The target was a bacterial acyl carrier protein, a small protein of the kind that holds growing acyl chains during biosynthesis.

Target sequence: MRMSIEADLGRFICSEVVPEGGVTRGEALISSGKVDSLGLLQILGYIEQNYGVTLLASGNPKDFESIHTLSAAILRARTRSV

The starting design was an 87-residue minibinder: SKKKLRKYIRNVKRLIGDEFSQYVKDALVDNDINDDDDLSDETLKKILIVFKKVLKKLRKKKSSGDFSWSDRIKYDITSKLIDRLEQ

Co-folded model of the target and the binder:
Amino acid sequence: MRMSIEADLGRFICSEVVPEGGVTRGEALISSGKVDSLGLLQILGYIEQNYGVTLLASGNPKDFESIHTLSAAILRARTRSV
Amino acid sequence: SKKKLRKYIRNVKRLIGDEFSQYVKDALVDNDINDDDDLSDETLKKILIVFKKVLKKLRKKKSSGDFSWSDRIKYDITSKLIDRLEQ
Repeated sequence: MRMSIEADLGRFICSEVVPEGGVTRGEALISSGKVDSLGLLQILGYIEQNYGVTLLASGNPKDFESIHTLSAAILRARTRSV
Repeated sequence: SKKKLRKYIRNVKRLIGDEFSQYVKDALVDNDINDDDDLSDETLKKILIVFKKVLKKLRKKKSSGDFSWSDRIKYDITSKLIDRLEQ
């Protein structure tokens, strides 16, 4: 079964990072206070393990604002390395 | 708790090969830390030394004015893990 990156990130974040109440795909992760730097470490570890990309090196804080922007950033990174 | 700390440490170890992991990788080679290590006192001491080395490098970058947004995130992560390891 194939899930979209956005759906997969939503599942992981709501089960492992923000289990109490979760987050929606457009909701701010860090500025809402739901994800701190250790929560971000969990997300980045998951992304590296499952998608093989290292988003933190990009240095663009907008990529980390929501599940939606994270998934878009992953897609850009994978499309570049065809 | 120790369970959550173990997950954080595993995530840092799994990130070997990216920019954050380069700071950690150099120090981990010196300390022979495995993916499946228990959180023994000896292992915790080695991990603490590694994180303090990483923080020292990041403080040097901050003082030189070469401190990106990603460096700030690495700093925050490292600082919080040191705090938890020293409890």

The site on the target was largely helical. Leu38, Leu40, Leu41, Leu44, Pro61, Phe64 and the loop residue Leu56 made up its hydrophobic surface, bordered by Asp36, Ser37, Gln42, Glu48, Gln49 and Thr54, with Gly45 among them. The binder approached mainly through its first and fourth helices. All structures and binding outcomes described here came from computation, not from experiment.

## Step 1: Leu15 and Leu48

Changing the binder's leucine 15 to valine and leucine 48 to alanine increased predicted affinity. In the loop after helix 1, Leu15 had rested against the target's Gly45 and Glu48, whereas the shorter, branched valine met Leu44 and Glu48, gaining a hydrophobic partner. The binder's Arg14 also formed a salt bridge with Glu48, while its Leu81 eased away from Leu38. Binder position 48, in helix 3, had no lasting target contact in either form. The two effects could not be separated, and both changes were carried forward.

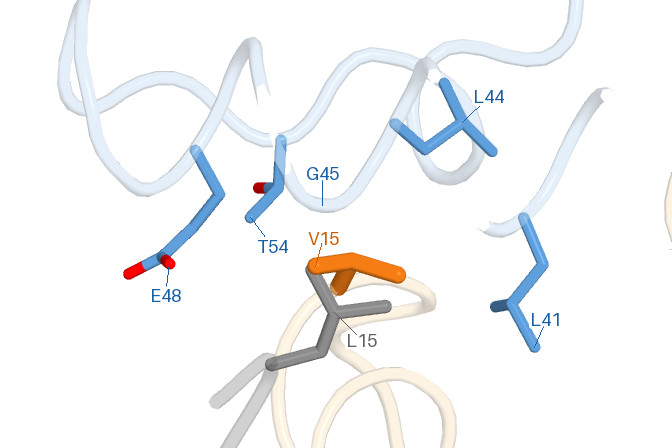
Leucine 15 to valine, with the old side chain in gray, the new one in orange and the target's Leu41, Leu44, Gly45, Glu48 and Thr54 in blue. Dashes in these pictures mark polar contacts in a single prediction; the text goes by what most predictions agree on, which may be fewer bonds.

## Step 2: Tyr8 and Arg84

Computed binding went down when tyrosine 8 was changed to histidine and arginine 84 to tyrosine. Tyr8, in helix 1, had spanned the target's Leu38, Leu41 and Gln42, but the smaller histidine reached only the latter two. In helix 4, the new tyrosine lost the contact that Arg84 had made with Leu38. Although the binder's Leu81 returned to that leucine, poorer coverage of it plausibly explained the decline. The pair was discarded.

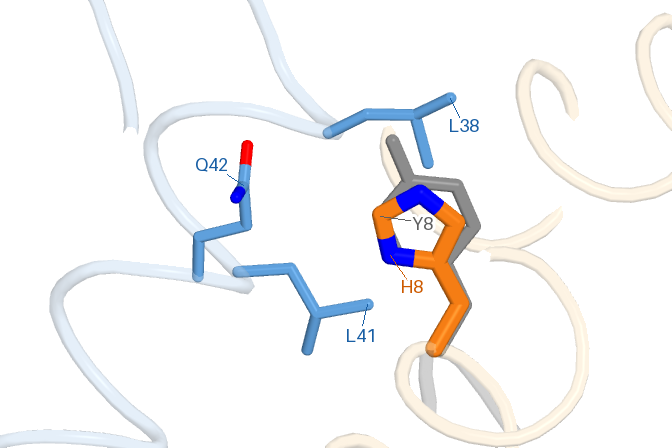
Tyrosine 8 to histidine, beside the target's Leu38, Leu41 and Gln42.

## Step 3: Ile16

The change of isoleucine 16 to methionine was predicted to stabilize the complex, and this design became the running best. The contacts did not explain the gain: Ile16 had touched the target's Leu56, while methionine had no consistent partner. An unbranched, flexible side chain may simply have suited this binder loop better.

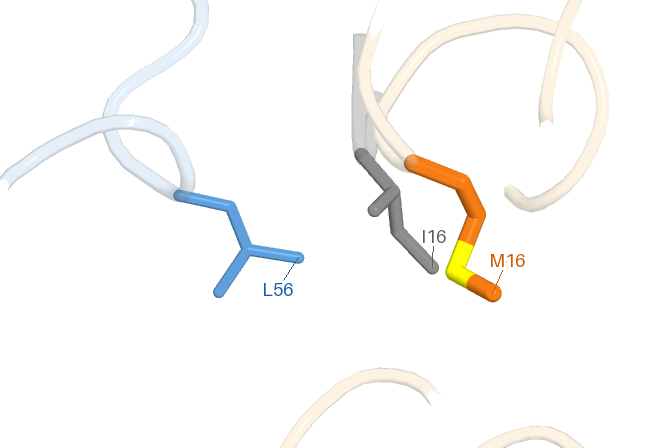
Isoleucine 16 to methionine, with the target's Leu56.

## Step 4: Gln22

Changing glutamine 22 to aspartate was predicted to be harmful and was not kept. Neither residue, in helix 2, engaged the target. Elsewhere, the binder's Asn11 lost a hydrogen bond to the backbone of the target's Leu41, and Val15 left the target's Glu48, although Ile73 gained the target's Leu40. Aspartate is a poor helix former, so the effect may have been transmitted through the binder's fold.

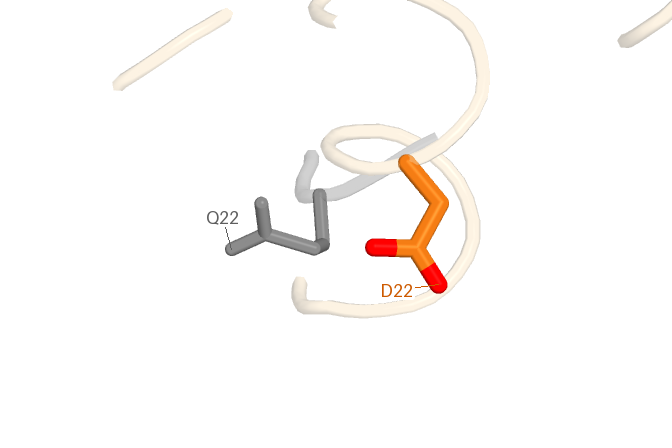
Glutamine 22 to aspartate, with no target residue close enough to be drawn.

## Step 5: Gly17

With glycine 17 changed to leucine, predicted affinity decreased, and glycine was retained. The leucine reached the target's Thr54, which glycine had not, and the binder's Ile73 again met Leu40. However, the Asn11 hydrogen bond and the contact of Val15 with the target's Glu48 both disappeared. Glycine permits backbone angles that leucine disfavors, and this loop may have needed that freedom more than an added contact.

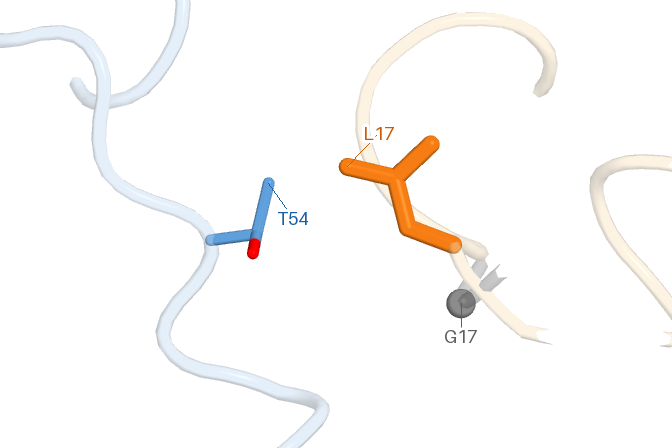
Glycine 17 to leucine, near the target's Thr54.

## Step 6: Val12 and Asp30

Together, valine 12 to leucine and aspartate 30 to valine were predicted to destabilize the complex. Position 12, in helix 1, lay against the target's Leu41 before and after, while position 30, in helix 2, stayed out of the interface. The binder's Lys80 gained a hydrogen bond to Ser37, but Asn11 lost its own, and Val15 parted from the target's Glu48. The larger leucine may have nudged helix 1, though either change could have been responsible. Neither was kept.

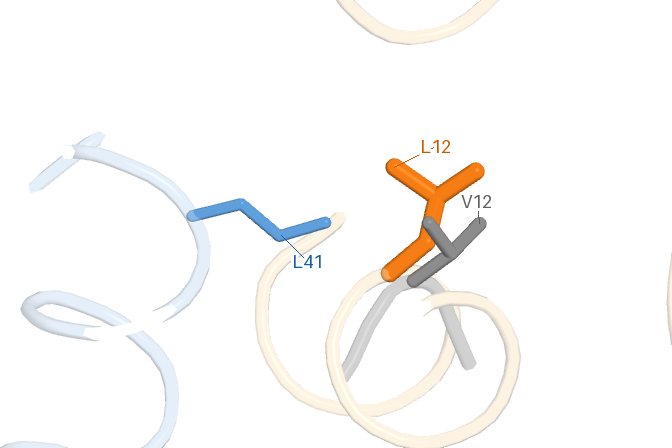
Valine 12 to leucine, with the target's Leu41.

## Step 7: Arg59

Changing the binder's arginine 59 to glutamate was predicted to be harmless, but brought no gain and was not adopted. This helix 3 position had no persistent target contact with either charge, which probably explained why the reversal mattered so little.

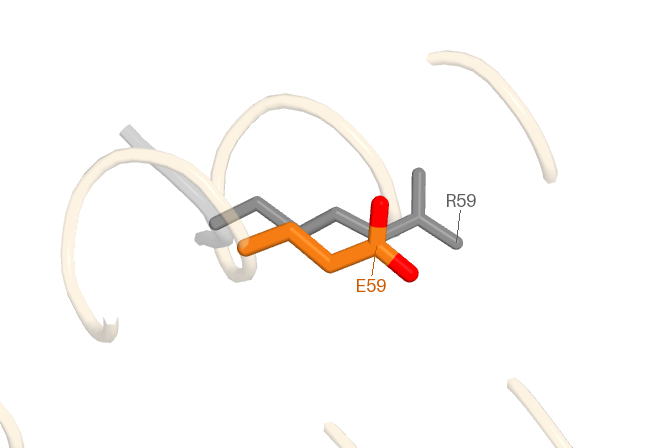
Arginine 59 to glutamate, with no target residue near enough to be shown.

## Step 8: Arg10 and Lys80

The changes of arginine 10 to isoleucine and lysine 80 to arginine lowered computed binding and were dropped. Arg10, in helix 1, had formed a salt bridge with the target's Glu48 and leaned on Gln49; isoleucine did neither, and the binder's Arg14 took up Gln49. In helix 4, Arg80 preserved lysine's salt bridge to Asp36 and its contact with Leu38. The Asn11 hydrogen bond and Val15's contact with Glu48 were also lost, so the decline could not be assigned to the missing salt bridge, or to either change alone.

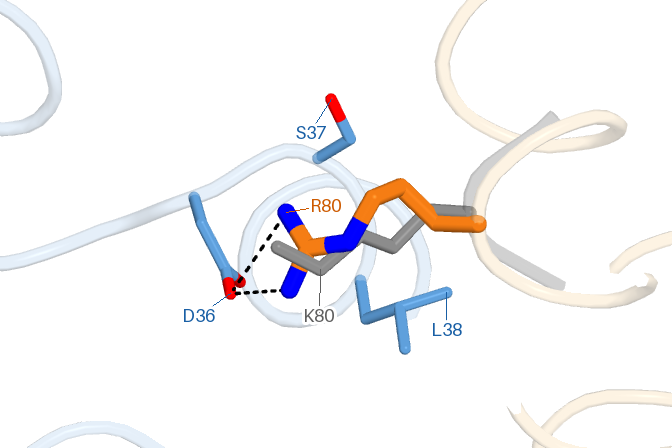
Lysine 80 to arginine, beside the target's Asp36, Ser37 and Leu38.

## Step 9: Asn11 and Val12

Changing asparagine 11 to aspartate along with valine 12 to leucine was predicted to be damaging. Asp11 still lay against the target's Leu41 and Gly45, but lost the hydrogen bond to the Leu41 backbone, as expected when an amide donor is replaced by a carboxylate. Leu12 remained on Leu41. Fresh contacts with the target's Gln49, Leu41 and Gly59 apparently did not compensate, and the binder's Val15 and Lys80 lost Glu48 and Asp36, respectively. The pair was rejected, with neither change isolated.

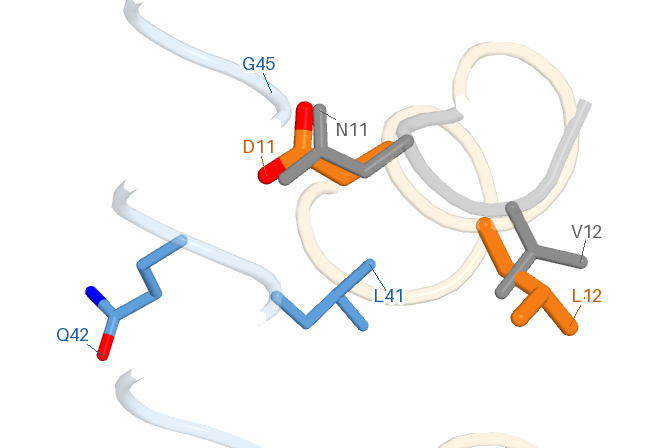
Asparagine 11 to aspartate and valine 12 to leucine, with the target's Leu41, Gln42 and Gly45.

## Step 10: Val15 and Arg84

Predicted affinity decreased sharply when valine 15 was changed to alanine and arginine 84 to tryptophan. Alanine still touched the target's Leu44 but no longer reached Glu48. Tryptophan, despite its large hydrophobic ring, failed to hold the contact that Arg84 had made with Leu38. Packing thus thinned at both ends of the site, a likely reason for the large loss, and the running best stood.

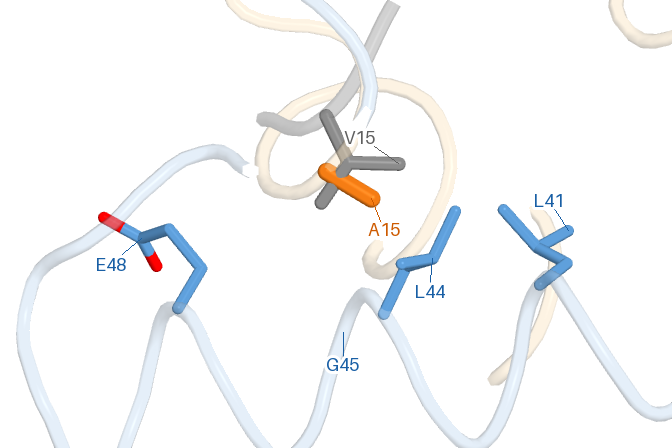
Valine 15 to alanine, among the target's Leu41, Leu44, Gly45 and Glu48.

## Step 11: Lys80

The change of lysine 80 to glutamate was predicted to be tolerated, though without benefit, and was not carried forward. Glutamate gave up the salt bridge to the target's Asp36 but stayed against Leu38. That ion pair therefore seemed to contribute little, as is common where water competes for the charges.

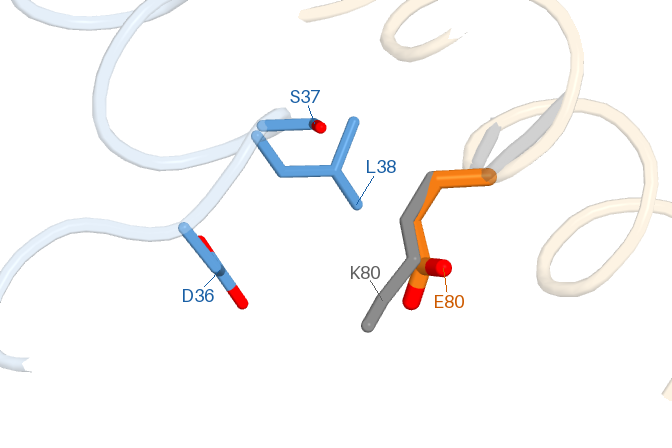
Lysine 80 to glutamate, with the target's Asp36, Ser37 and Leu38.

## Step 12: Leu81 and Arg84

When leucine 81 was changed to alanine and arginine 84 to tryptophan, computed binding went down steeply. Leu81 had only grazed the target's Leu38; alanine lost even that, and Trp84 merely brushed it. In the binder, Tyr8 also lost Gln42, Asn11 its hydrogen bond and Val15 its contact with Glu48, while Val15 and Ile73 picked up the target's Leu41 and Leu40. Tryptophan 84 was shared with step 10, which made it a suspect, but it was never tested alone. Both changes were discarded.

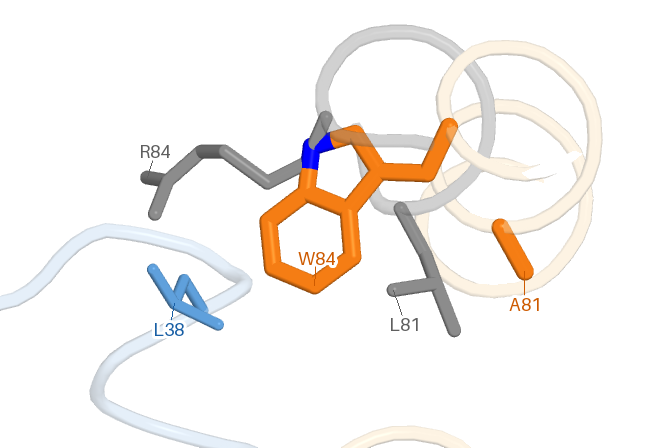
Arginine 84 to tryptophan and leucine 81 to alanine, near the target's Leu38.

## Step 13: Tyr8

Changing tyrosine 8 to leucine was predicted to destabilize the complex, so tyrosine stayed. Leucine touched only the target's Leu41, giving up Leu38 and Gln42. The binder's Asn11 also lost its hydrogen bond, while Ile73 gained Leu40. Together with the histidine of step 2, this suggested that the position needed tyrosine's length and broad ring, and that hydrophobicity alone was not enough.

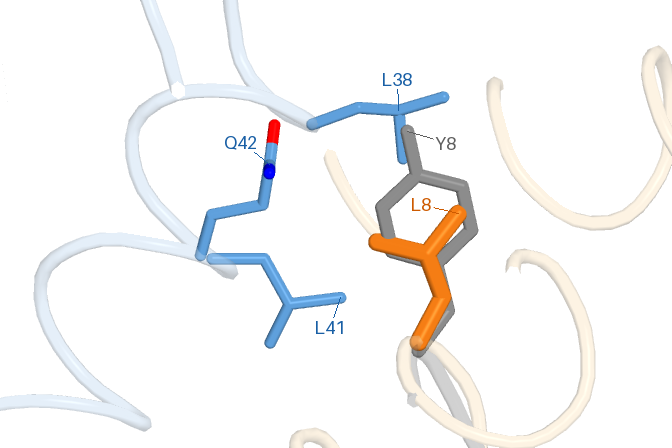
Tyrosine 8 to leucine, beside the target's Leu38, Leu41 and Gln42.

## Step 14: Leu81

Computed binding was essentially unchanged by leucine 81 to valine, which was not adopted. Leucine had skimmed the target's Leu38, and valine lightly touched both Leu38 and Leu41, consistent with a peripheral role in helix 4. The binder's Val15 lost Glu48 and Lys80 its salt bridge to Asp36, without evident cost.

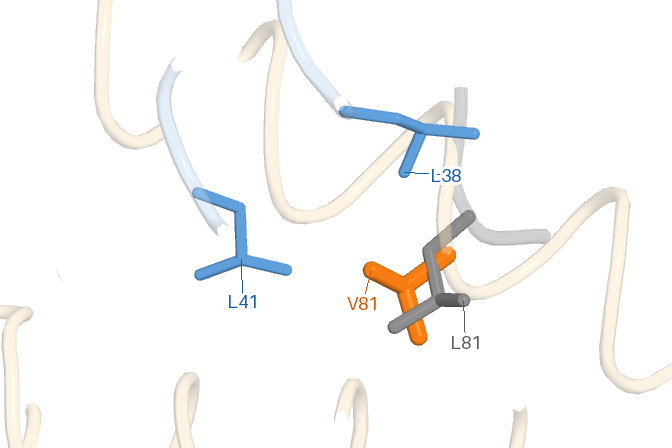
Leucine 81 to valine, with the target's Leu38 and Leu41.

## Step 15: Lys2 and Phe20

Lysine 2 to arginine, combined with phenylalanine 20 to methionine, left predicted affinity about the same, and neither was retained. These positions, in helices 1 and 2, made no sustained target contact before or after, and each kept its charged or hydrophobic character. A new contact between the binder's Trp69 and the target's Gly59 brought no apparent advantage.

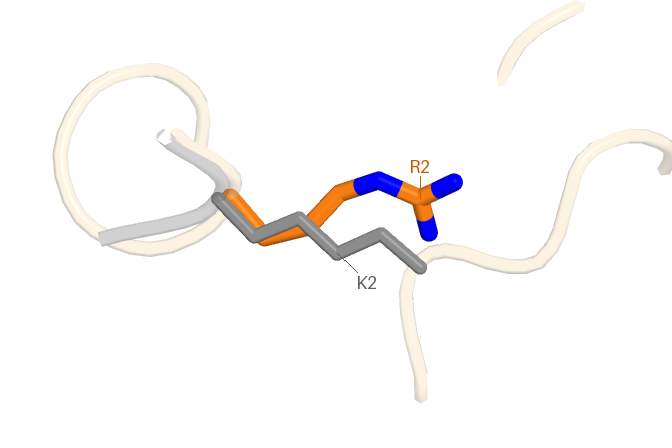
Lysine 2 to arginine, with no target residue within drawing range.

## Step 16: Val15

The change of valine 15 to methionine was predicted to be harmful and was set aside. The longer side chain left the target's Leu44 and Glu48 for Leu56. The binder's Asn11 lost both its hydrogen bond and its contact with Gly45, and Lys80 lost its salt bridge. Alongside the leucine and alanine variants, this suggested that valine's compact, branched shape fitted the space by Leu44 best.

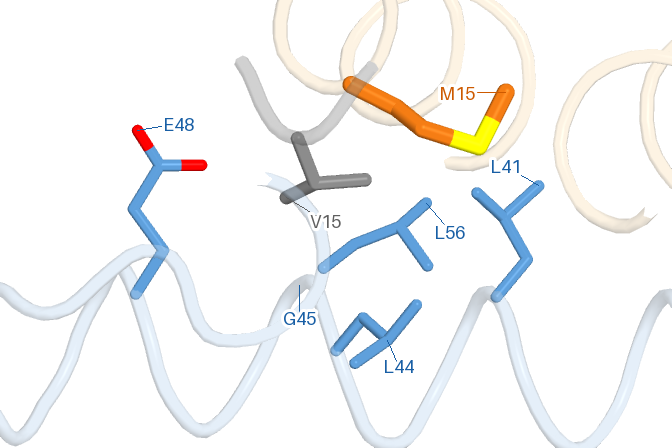
Valine 15 to methionine, among the target's Leu41, Leu44, Gly45, Glu48 and Leu56.

## Step 17: Arg10

Changing arginine 10 to methionine was predicted to be harmless, with no gain to carry forward. Methionine lost the salt bridge to the target's Glu48 and the contact with Gln49. The binder's Val15 also left Glu48, while Trp69 met Gly59. The salt bridge thus appeared dispensable, perhaps because the binder's Arg14 paired with the same glutamate.

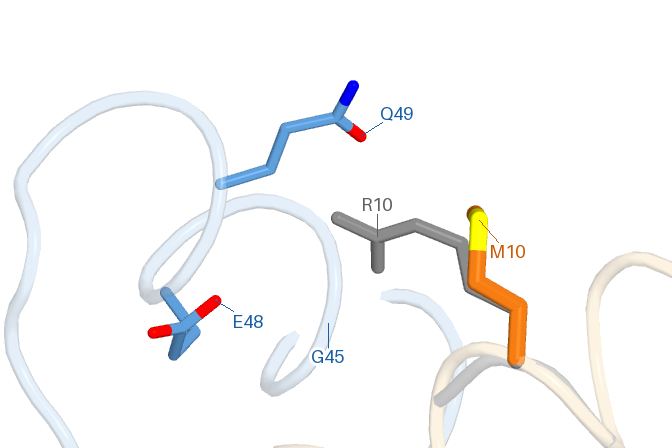
Arginine 10 to methionine, near the target's Gly45, Glu48 and Gln49.

## The final design and the preferences of the site

The best design overall was that of step 3, which carried leucine 15 to valine, isoleucine 16 to methionine and leucine 48 to alanine. Its predicted binding was far better than that of the starting design, and its interface was modelled with confidence.

Final sequence: SKKKLRKYIRNVKRVMGDEFSQYVKDALVDNDINDDDDLSDETLKKIAIVFKKVLKKLRKKKSSGDFSWSDRIKYDITSKLIDRLEQ

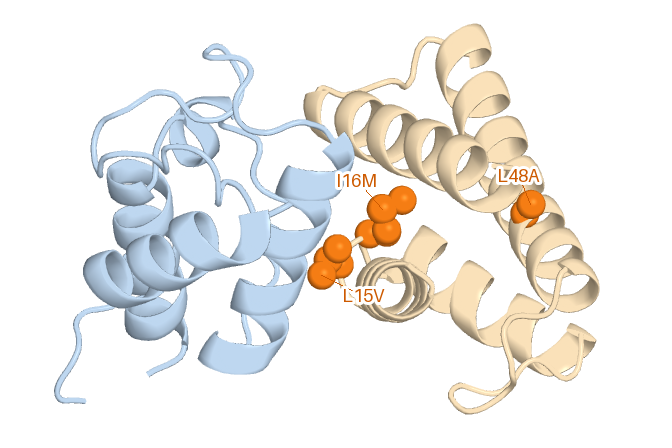
The final complex, with the target in pale blue, the binder in pale orange and the side chains that differ from the start as orange spheres.

The predictions favored close coverage of the target's leucines. On the binder's first helix and adjoining loop, this meant a long aromatic Tyr8 across Leu38, Leu41 and Gln42, and compact valines at positions 12 and 15 against Leu41 and Leu44. Asn11 supplied a hydrogen bond donor to the Leu41 backbone, a bond absent from many of the poorer designs. On helix 4, the long, flexible Arg84 covered Leu38. Trp69 lay on the target's Pro61 and Phe64, Ser70, Ile73 and Lys74 on its Leu56, and Ile77 on its Ser37 and Leu41, although none of these was varied.

The salt bridges from the binder's Arg10 and Lys80 each appeared expendable, and position 81 accepted valine. The predictions disfavored leucine at binder position 8 or 17, methionine at 15 and aspartate at 22. On the weaker evidence of paired changes, they also argued against histidine at 8, aspartate at 11, leucine at 12, alanine at 15 and aromatic rings at 84.